Client: The target is the bacillithiol system redox-active protein YtxJ from a Rhodothermaceae bacterium.

Target sequence: MSYRSIDSTDGLQDALDQSQSEPIVLFKHSNTCDLSAMARQEMVTIDIPVFELVVQTARPLSNHIEAHFGIRHESPQVILLSEGKAIFNASHRGVTADNIHSAVSPLLAS

Starting nanobody, numbered sequentially: QVQLQESGGGLVQPGGSLRLSCSASGSISNFYIMGWYRQALGKQRELVANINIRGRTNYIDSVKGRFTISRDNAKNMVYLQMNSLKPEDTAVYFCNARPLRVYKSEPSGDYWGQGTQVTVSS

Backbone model:
């Protein structure tokens, strides 16, 4: 389990690499928004590895993530990665530990 | 509740082979990651290899090309085929199993076996 900040495509590559072995969460948030603060309180309660970025200080990375996965940027936003692919995303009040829990359950059906 | 049982350790000459097996029994049947760690005398336990439920493997550099990890999800088994063994591979080998835990408030997920001795001696 880990919770780390990223601000570069190298950091994103680390997240993609780790997603080959276990599911991971990309978490975009704003450091000036109450809704993002609530989302962050949810994200610190999960044991799935979290790679967080603060949109205000990592704008180029945030734009790159939108382009790479084809998922429209929102803040706060989570994107669940498995095997290098986005398998779930949610934004705003949908950024919850329970939604992450529901999204990972299919990975156990192998 | 969950028990891991290793087998297949022993004494072997350099260049030889051993196959370790680990069975998991109890209330959890689908561990997301299973793997092998080893602890040489006087050293800290280190990862050797792991494999996730979908078959993705990871190895430390010193064993790549010599060791192969595999698993049988139906039997809840994980295996380590160890070829071209070297004296530096001498250690107690521990099976490890990790369920996928989402909430930090859930019980800790790692389970460990008792260990099996592997000795590579000339």
């Amino acid at each position: 389990m880990s919770y780390r900040s990223i601000d570069s495509t190298d950091g994103l590559q680390d997240a993609l690499d780790q997603s080959q072995s276990e599911p991971i969460v990309l978490f975009k948030h704003s450091n000036t928004c109450d809704l993002s603060a609530m989302a962050r309180q949810e994200m610190v309660t999960i044991d799935i590895p979290v790679f967080e970025l603060v949109v205000q200080t990592a704008r180029p990375l945030s734009n790159h993530i939108e382009a790479h996965f084809g998922i429209r940027h929102e803040s706060p936003q989570v994107i669940l990665l498995s095997e290098g692919k986005a398998i779930f995303n949610a934004s705003h009040r949908g950024v919850t530990a329970d939604n992450i829990h529901s999204a990972v359950s299919p990975l156990l059906a192998s | 509740q969950v028990q891991l049982q290793e087998s297949g350790g022993g004494l072997v000459q350099p260049g030889g082979s051993l196959r370790l097996s680990c069975s998991a029994s109890g209330s959890i049947s689908n561990f997301y990651i299973m793997g092998w760690y080893r602890q040489a005398l006087g050293k800290q336990r280190e990862l050797v290899a792991n494999i996730n439920i979908r078959g993705r493997t990871n190895y430390i550099d010193s064993v790549k090309g010599r060791f192969t990890i595999s698993r049988d999800n139906a039997k809840n088994m994980v295996y380590l085929q160890m070829n071209s063994l070297k004296p530096e591979d001498t250690a107690v080998y521990f099976c490890n199993a990790r369920p996928l835990r989402v909430y930090k408030s859930e019980p800790s997920g790692d389970y460990w076996g008792q260990g099996t001795q592997v000795t590579v001696s000339s």

Consultant: Every structure and binding outcome here is a model's prediction, with no measurement behind it.

Client: The first trial is Y103R, in CDR3. The binder's Tyr103 lies against the target's Ala97 and His101 and hydrogen-bonds to Asp98. How does binding shift, if at all?

Consultant: Predicted binding shifts sharply downward, and the model cannot place the binder reliably. Arginine could in principle pair with Asp98, but here that apparently fails to make up for losing the tyrosine.

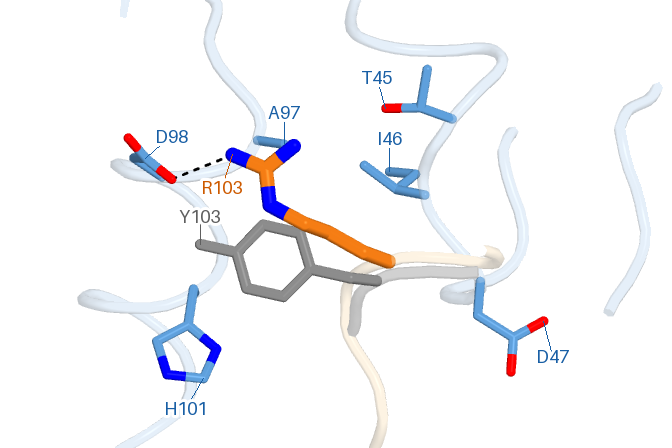
Y103R near target Ala97, Asp98 and His101, with the old side chain gray, the new one orange and target residues blue. The close-ups each come from a single predicted structure, whose polar contacts are dashed; the text follows the consensus of the predictions, so the two can differ.

Client: Tyr32, in the binder's CDR1, rests on the target's Glu22 and Pro23. What happens if we go with Y32L?

Consultant: Predicted binding gets much weaker, with no dependable pose. Flat aromatic rings sit well against proline, and leucine probably cannot reproduce that fit.

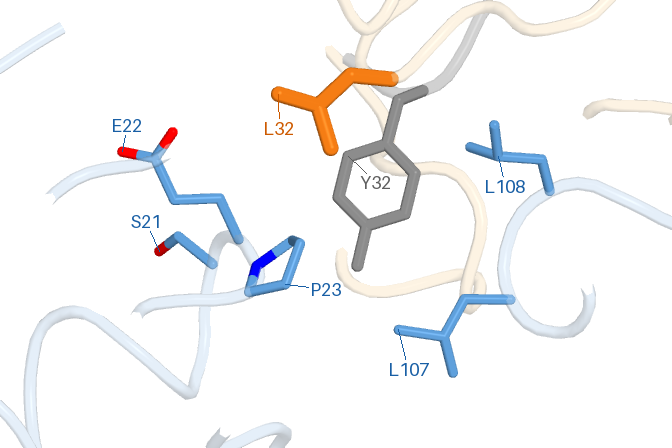
Y32L beside target Glu22 and Pro23.

Client: Suppose Y32L comes with R101Y, replacing the CDR3 arginine that forms a salt bridge with target Asp47. Would you keep that variant or drop it?

Consultant: Drop it; predicted binding suffers badly and the pose is uncertain. Tyrosine cannot form that salt bridge, but Y32L is already damaging alone, so the cost of R101Y is unknown.

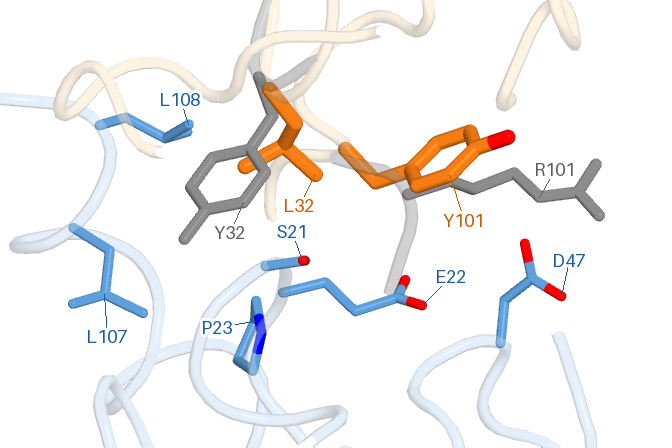
Y32L and R101Y laid onto the earlier pose, with target Glu22, Pro23 and Asp47.

Client: Y103F removes only the hydroxyl from the binder tyrosine that touches target Ala97, Asp98 and His101. Which way does binding shift?

Consultant: Far downward, in the prediction, and no reliable complex emerges. The ring remains, so the likely loss is the hydrogen bond to Asp98.

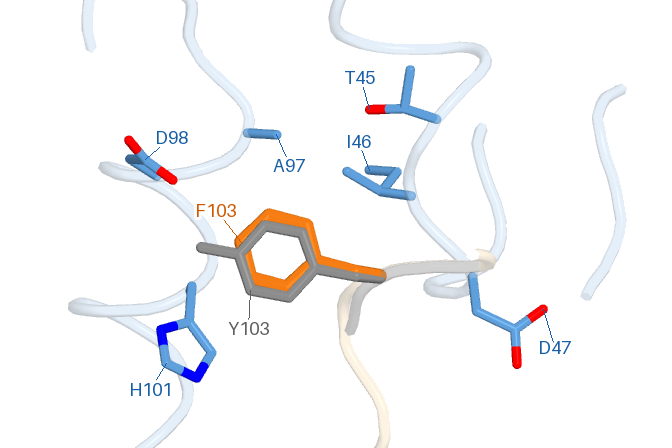
Y103F near target Ala97, Asp98 and His101.

Client: The binder's Leu100, in CDR3, nestles among target Pro23, Ile48, Val104 and Leu108. What does L100I do?

Consultant: Binding is predicted to weaken greatly, leaving the placement in doubt. Isoleucine is similarly hydrophobic but branches closer to the backbone, which suggests this nonpolar patch is selective about shape.

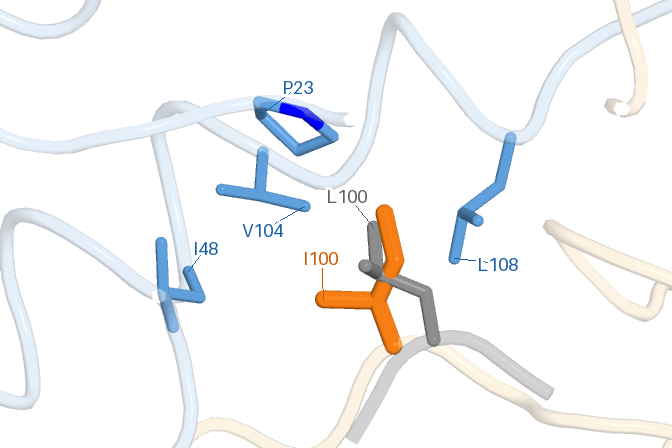
L100I among target Pro23, Ile48, Val104 and Leu108.

Client: Y32V puts valine in place of the binder's ring over target Glu22 and Pro23. Keep or drop?

Consultant: Drop it; modelled binding falls steeply, without a trustworthy pose. Like leucine, valine lacks both ring and hydroxyl, so hydrophobicity alone seems insufficient here.

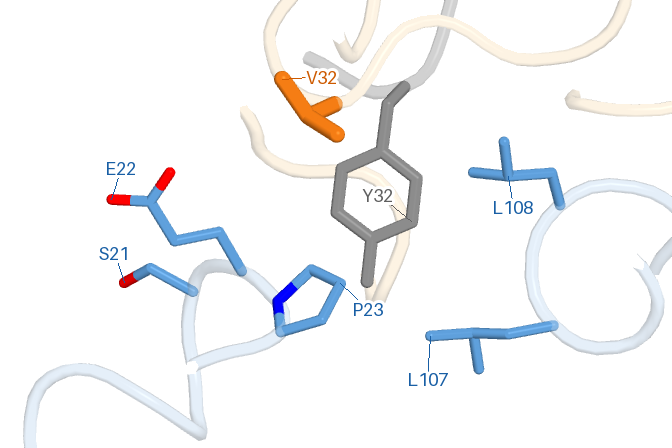
Y32V beside target Glu22 and Pro23.

Client: Arg56, in the binder's CDR2, leans on target Gln20. Does binding shift with R56Y?

Consultant: It shifts upward in the prediction, and this becomes the incumbent. Tyr56 covers Ser21 as well as Gln20. The arginine had no salt bridge to lose, and a broad ring plausibly fits this uncharged stretch of helix better.

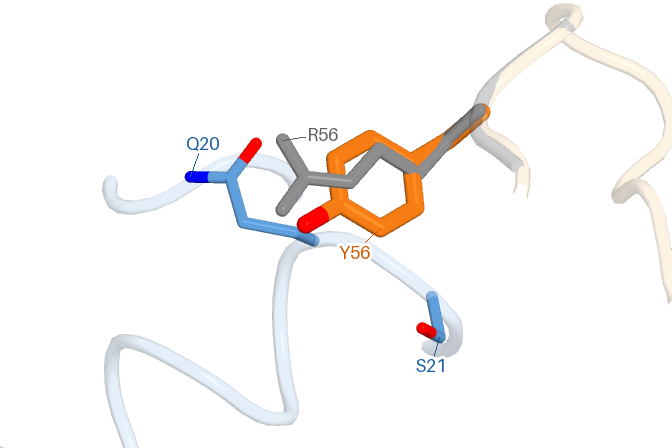
R56Y beside target Gln20 and Ser21.

Client: The binder's Ile53, also in CDR2, touches Ser110 at the end of the target chain. What happens with I53A?

Consultant: Predicted binding gets far weaker, and the model settles on no clear arrangement. Alanine is probably too short to support the target's tail.

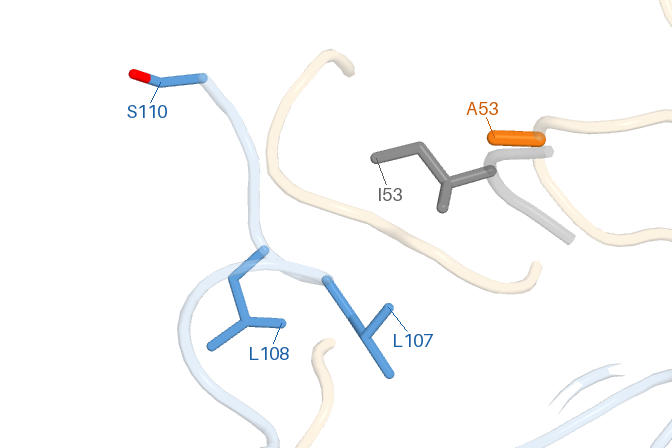
I53A near target Leu107, Leu108 and Ser110.

Client: This trial combines I33F and Y103R. The binder's Ile33, in CDR1, only grazes target Ser21 and Glu22, while Tyr103 meets Ala97, Asp98 and His101. Would you keep it?

Consultant: Keep it; predicted binding improves, so both edits join Tyr56 in the incumbent. Phe33 sits against Ser21 and Glu22, and Arg103 lies along Ala97 and Asp98, forming a salt bridge with the latter. Meanwhile the binder's Asn58 loses its hydrogen bond to Ser21, Arg98 its salt bridge with Glu22, and Leu100 its contact with Val104.

Y103R was harmful in the starting design, so its effect may depend on Phe33 or Tyr56, or they may simply offset it. Neither new edit can be credited separately.

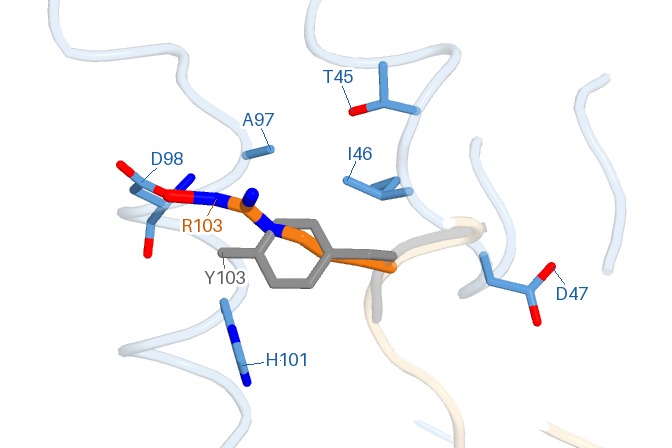
Y103R near target Ala97, Asp98 and His101.

Client: Pro99, in the binder's CDR3, has no lasting contact with the target. What happens if we go with P99R?

Consultant: Computed binding improves, giving a new incumbent. Arg99 makes no lasting contact either, but others change. The binder's Ser29 gains a backbone-to-backbone hydrogen bond with target Ser110, and Tyr32 bonds to the backbone of Ser21. Binder Arg54 gives up its salt bridge with Glu83 and bonds to the backbone of Leu107. Removing proline's constraint may let the binder settle differently, though the contacts do not establish a cause.

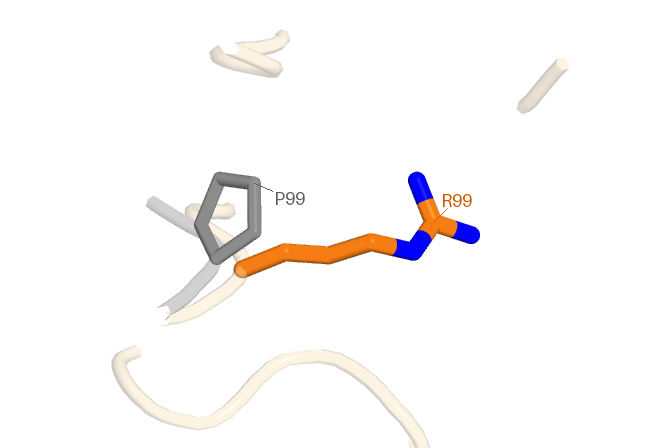
P99R, with no target residue close enough to draw.

Client: The binder's Val102, in CDR3, makes a backbone-to-backbone hydrogen bond with target Asp47 and touches His101 and Val104. How does V102R shift binding?

Consultant: Strongly downward, by prediction, with no credible pose. A long, charged side chain probably fits poorly in this partly nonpolar spot and may disturb the backbone pairing.

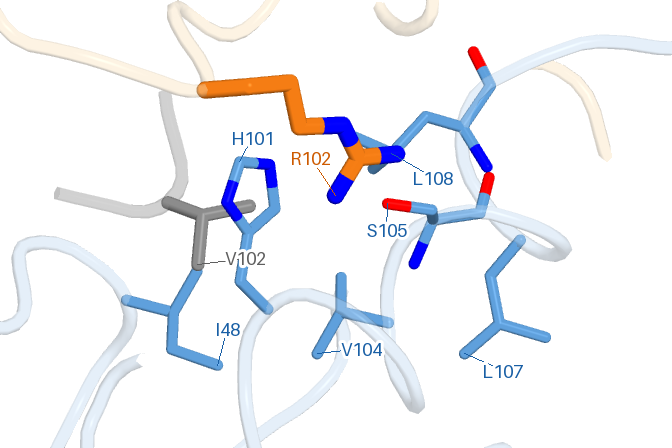
V102R laid onto the earlier pose, near target Ile48, His101 and Val104.

Client: The binder's Tyr56 covers target Gln20 and Ser21. Keep or drop Y56Q?

Consultant: Drop it; predicted binding suffers greatly. Gln56 hydrogen-bonds to the backbone of Gln20, but the ring's packing is gone. So are the bonds from binder Ser29, Arg54 and Asn58 to target Ser110, Leu107 and Ser21, respectively. Tyrosine beats both arginine and glutamine here, suggesting that a broad face matters more than a flexible polar chain.

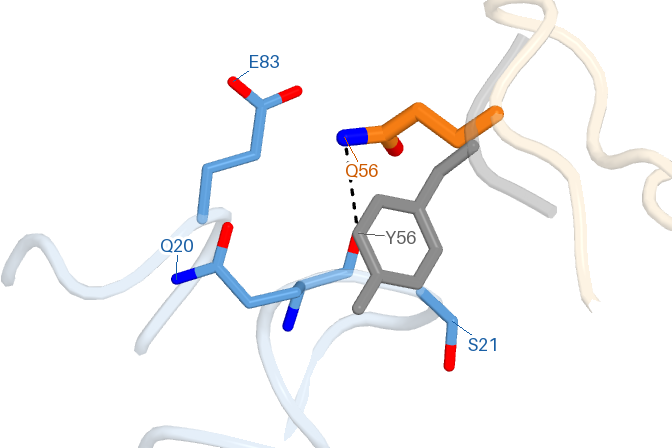
Y56Q with target Gln20, Ser21 and Glu83.

Client: What about Y56F with K104P? Binder Tyr56 rests on target Gln20 and Ser21. Lys104, in CDR3, runs along target Thr45, Ile46 and Asp47, hydrogen-bonding to the Val44 backbone and pairing its own backbone with Thr45's.

Consultant: Binding is predicted to get much weaker, and the pose becomes unreliable. Proline has no backbone NH and restricts the loop, so it could break that pairing. The missing tyrosine hydroxyl might also matter; this trial cannot separate them.

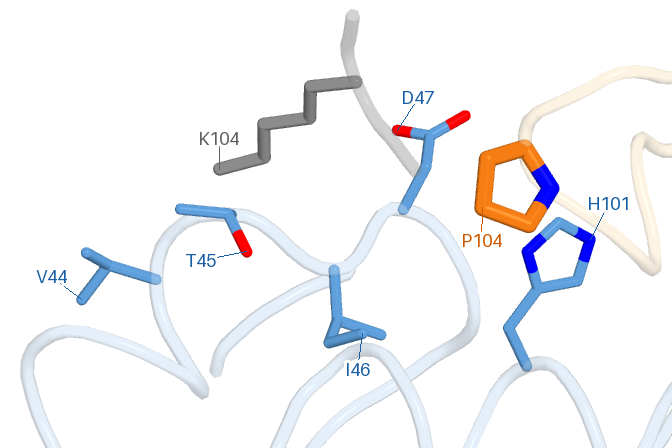
K104P laid onto the earlier pose, beside target Val44, Thr45, Ile46 and Asp47.

Client: Asn52, in the binder's CDR2, hydrogen-bonds to the backbone of target Ser21. Does N52G shift binding?

Consultant: The prediction shifts well downward, with no settled placement. Glycine has no side chain to make that bond and may also loosen the loop.

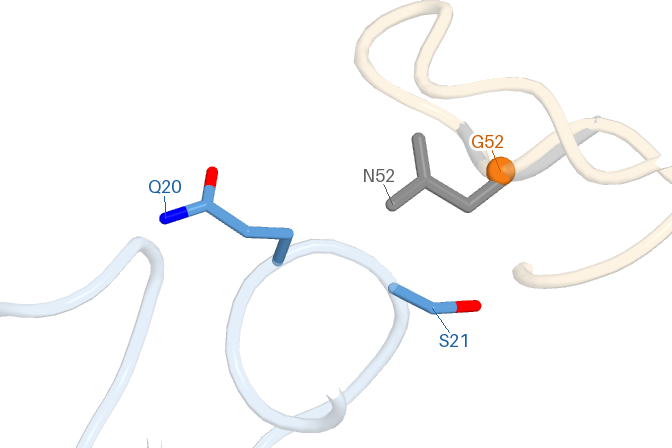
N52G laid onto the earlier pose, near target Gln20 and Ser21.

Client: Take F33M with Y56W. The binder's Phe33 now contacts target Glu22, and Tyr56 contacts Gln20 and Ser21. Would you keep the pair?

Consultant: Drop it; expected binding is far poorer and the complex is ill defined. Methionine gives up a rigid ring, and tryptophan may be too bulky, but either or both could be responsible.

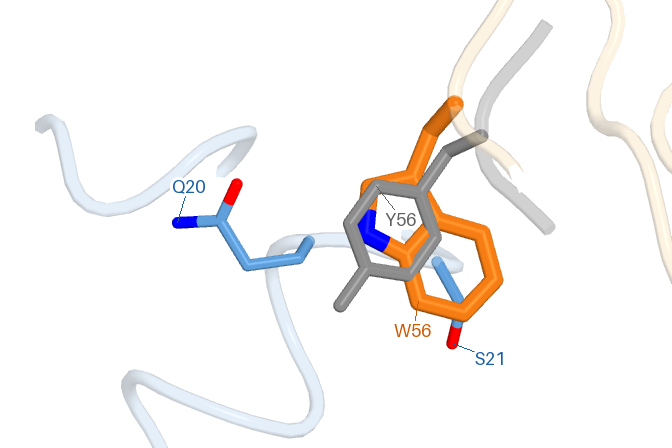
Y56W beside target Gln20 and Ser21.

Client: Ser29, in the binder's CDR1, bonds through its backbone to that of target Ser110. What happens with S29K?

Consultant: Nothing really; predicted binding is roughly unchanged, and the incumbent keeps serine. Lys29 makes the same backbone bond, which probably explains why the swap is tolerated.

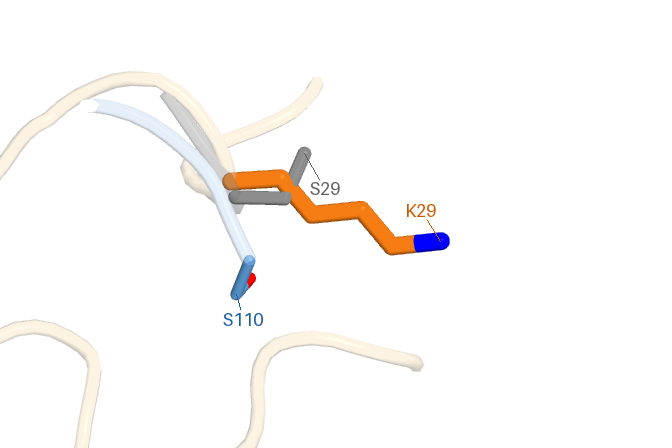
S29K beside target Ser110.

Client: F33S replaces the binder's ring against target Glu22 with a small polar group. How does binding shift?

Consultant: Predicted binding drops a long way, and the pose is unresolved. Serine probably leaves a gap. This supports bulk at position 33 in the incumbent, without showing how much I33F contributed earlier.

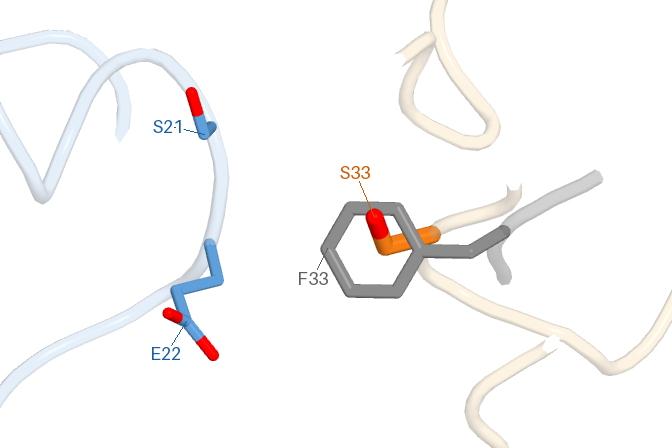
F33S near target Ser21 and Glu22.

Client: V102D changes the binder valine that touches target His101 and Val104 and pairs with the Asp47 backbone. Keep or drop?

Consultant: Drop it; modelled binding suffers severely, with no convincing pose. Aspartate is close to valine in size, yet it fares poorly like arginine, so the site seems to disfavor charge of either sign.

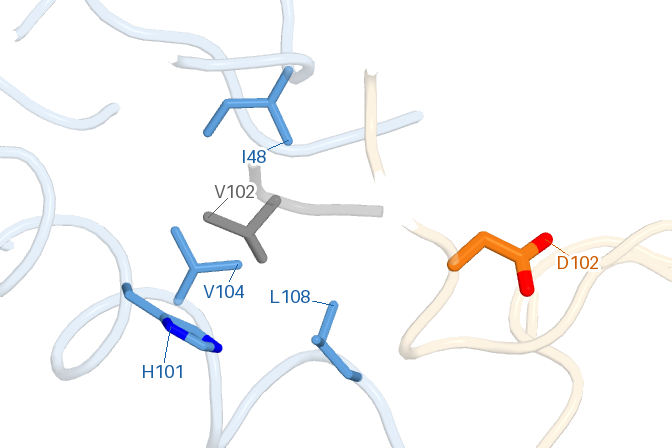
V102D laid onto the earlier pose, near target Ile48, His101 and Val104.

Client: Asn58, on the binder's CDR2, hydrogen-bonds to target Ser21 in the incumbent. What happens if we go with N58Y?

Consultant: Predicted binding gets much weaker. Tyr58 finds no stable contact, binder Ser29 loses its bond to target Ser110, and binder Tyr32 loses its hold on Ser21 and Leu108. An earlier design improved despite losing the Asn58 bond, so the larger ring may be disturbing the wider fit.

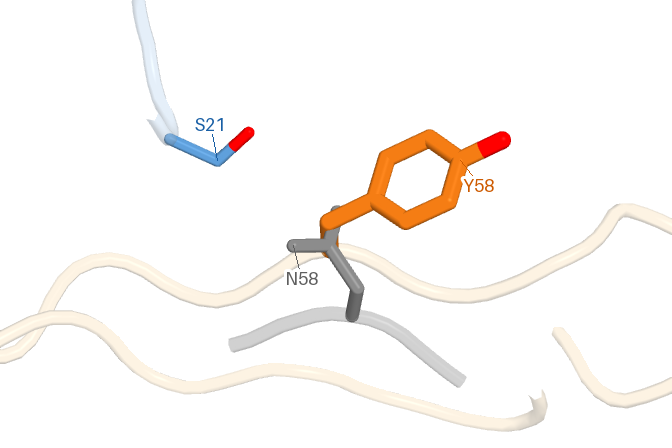
N58Y near target Ser21.

Client: Which design is best overall?

Consultant: The incumbent carrying I33F, R56Y, P99R and Y103R. It is predicted to bind far better than the start, and its modelled interface is well defined.

Final sequence: QVQLQESGGGLVQPGGSLRLSCSASGSISNFYFMGWYRQALGKQRELVANINIRGYTNYIDSVKGRFTISRDNAKNMVYLQMNSLKPEDTAVYFCNARRLRVRKSEPSGDYWGQGTQVTVSS

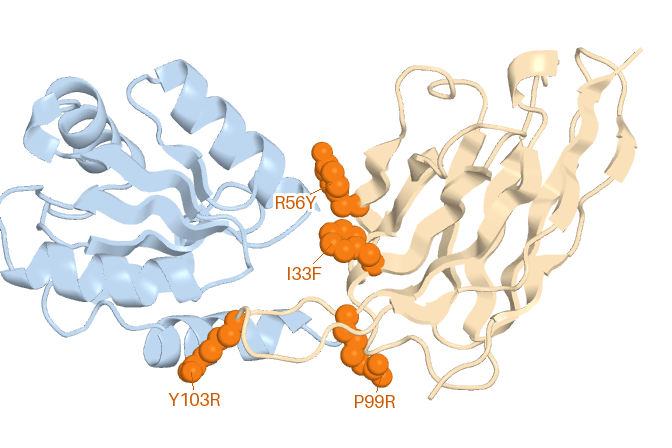
The final complex, with the target pale blue, the binder pale orange and side chains that differ from the start as orange spheres.

Client: What does this target want from a binder?

Consultant: Along target Gln20 to Pro23, the predictions favor aromatic rings, namely the binder's Tyr32, Phe33 and Tyr56, with compact Asn52 and Asn58 hydrogen-bonding to Ser21. The nonpolar surface of target Pro23, Ile48, Val104 and Leu108 suits leucine at binder position 100 and valine at 102.

In the model, binder Val102 and Lys104 pair with the target backbone at Asp47 and Thr45, and Arg101 forms a salt bridge with Asp47. Target Asp98 appears to want a polar partner at binder position 103: tyrosine in the starting design, or arginine alongside Phe33 and Tyr56. The target's tail is held by binder Ile53, Arg54, framework Asn73 and the backbone at 29, where serine or lysine serves. Arginine is favored over proline at binder position 99, apparently indirectly.

The predictions argue against replacing those rings with smaller or flexible side chains, trimming Asn52 or Ile53, enlarging Asn58 to tyrosine, or putting charge at 102. They also warn that swaps as modest as L100I and Y103F can be costly.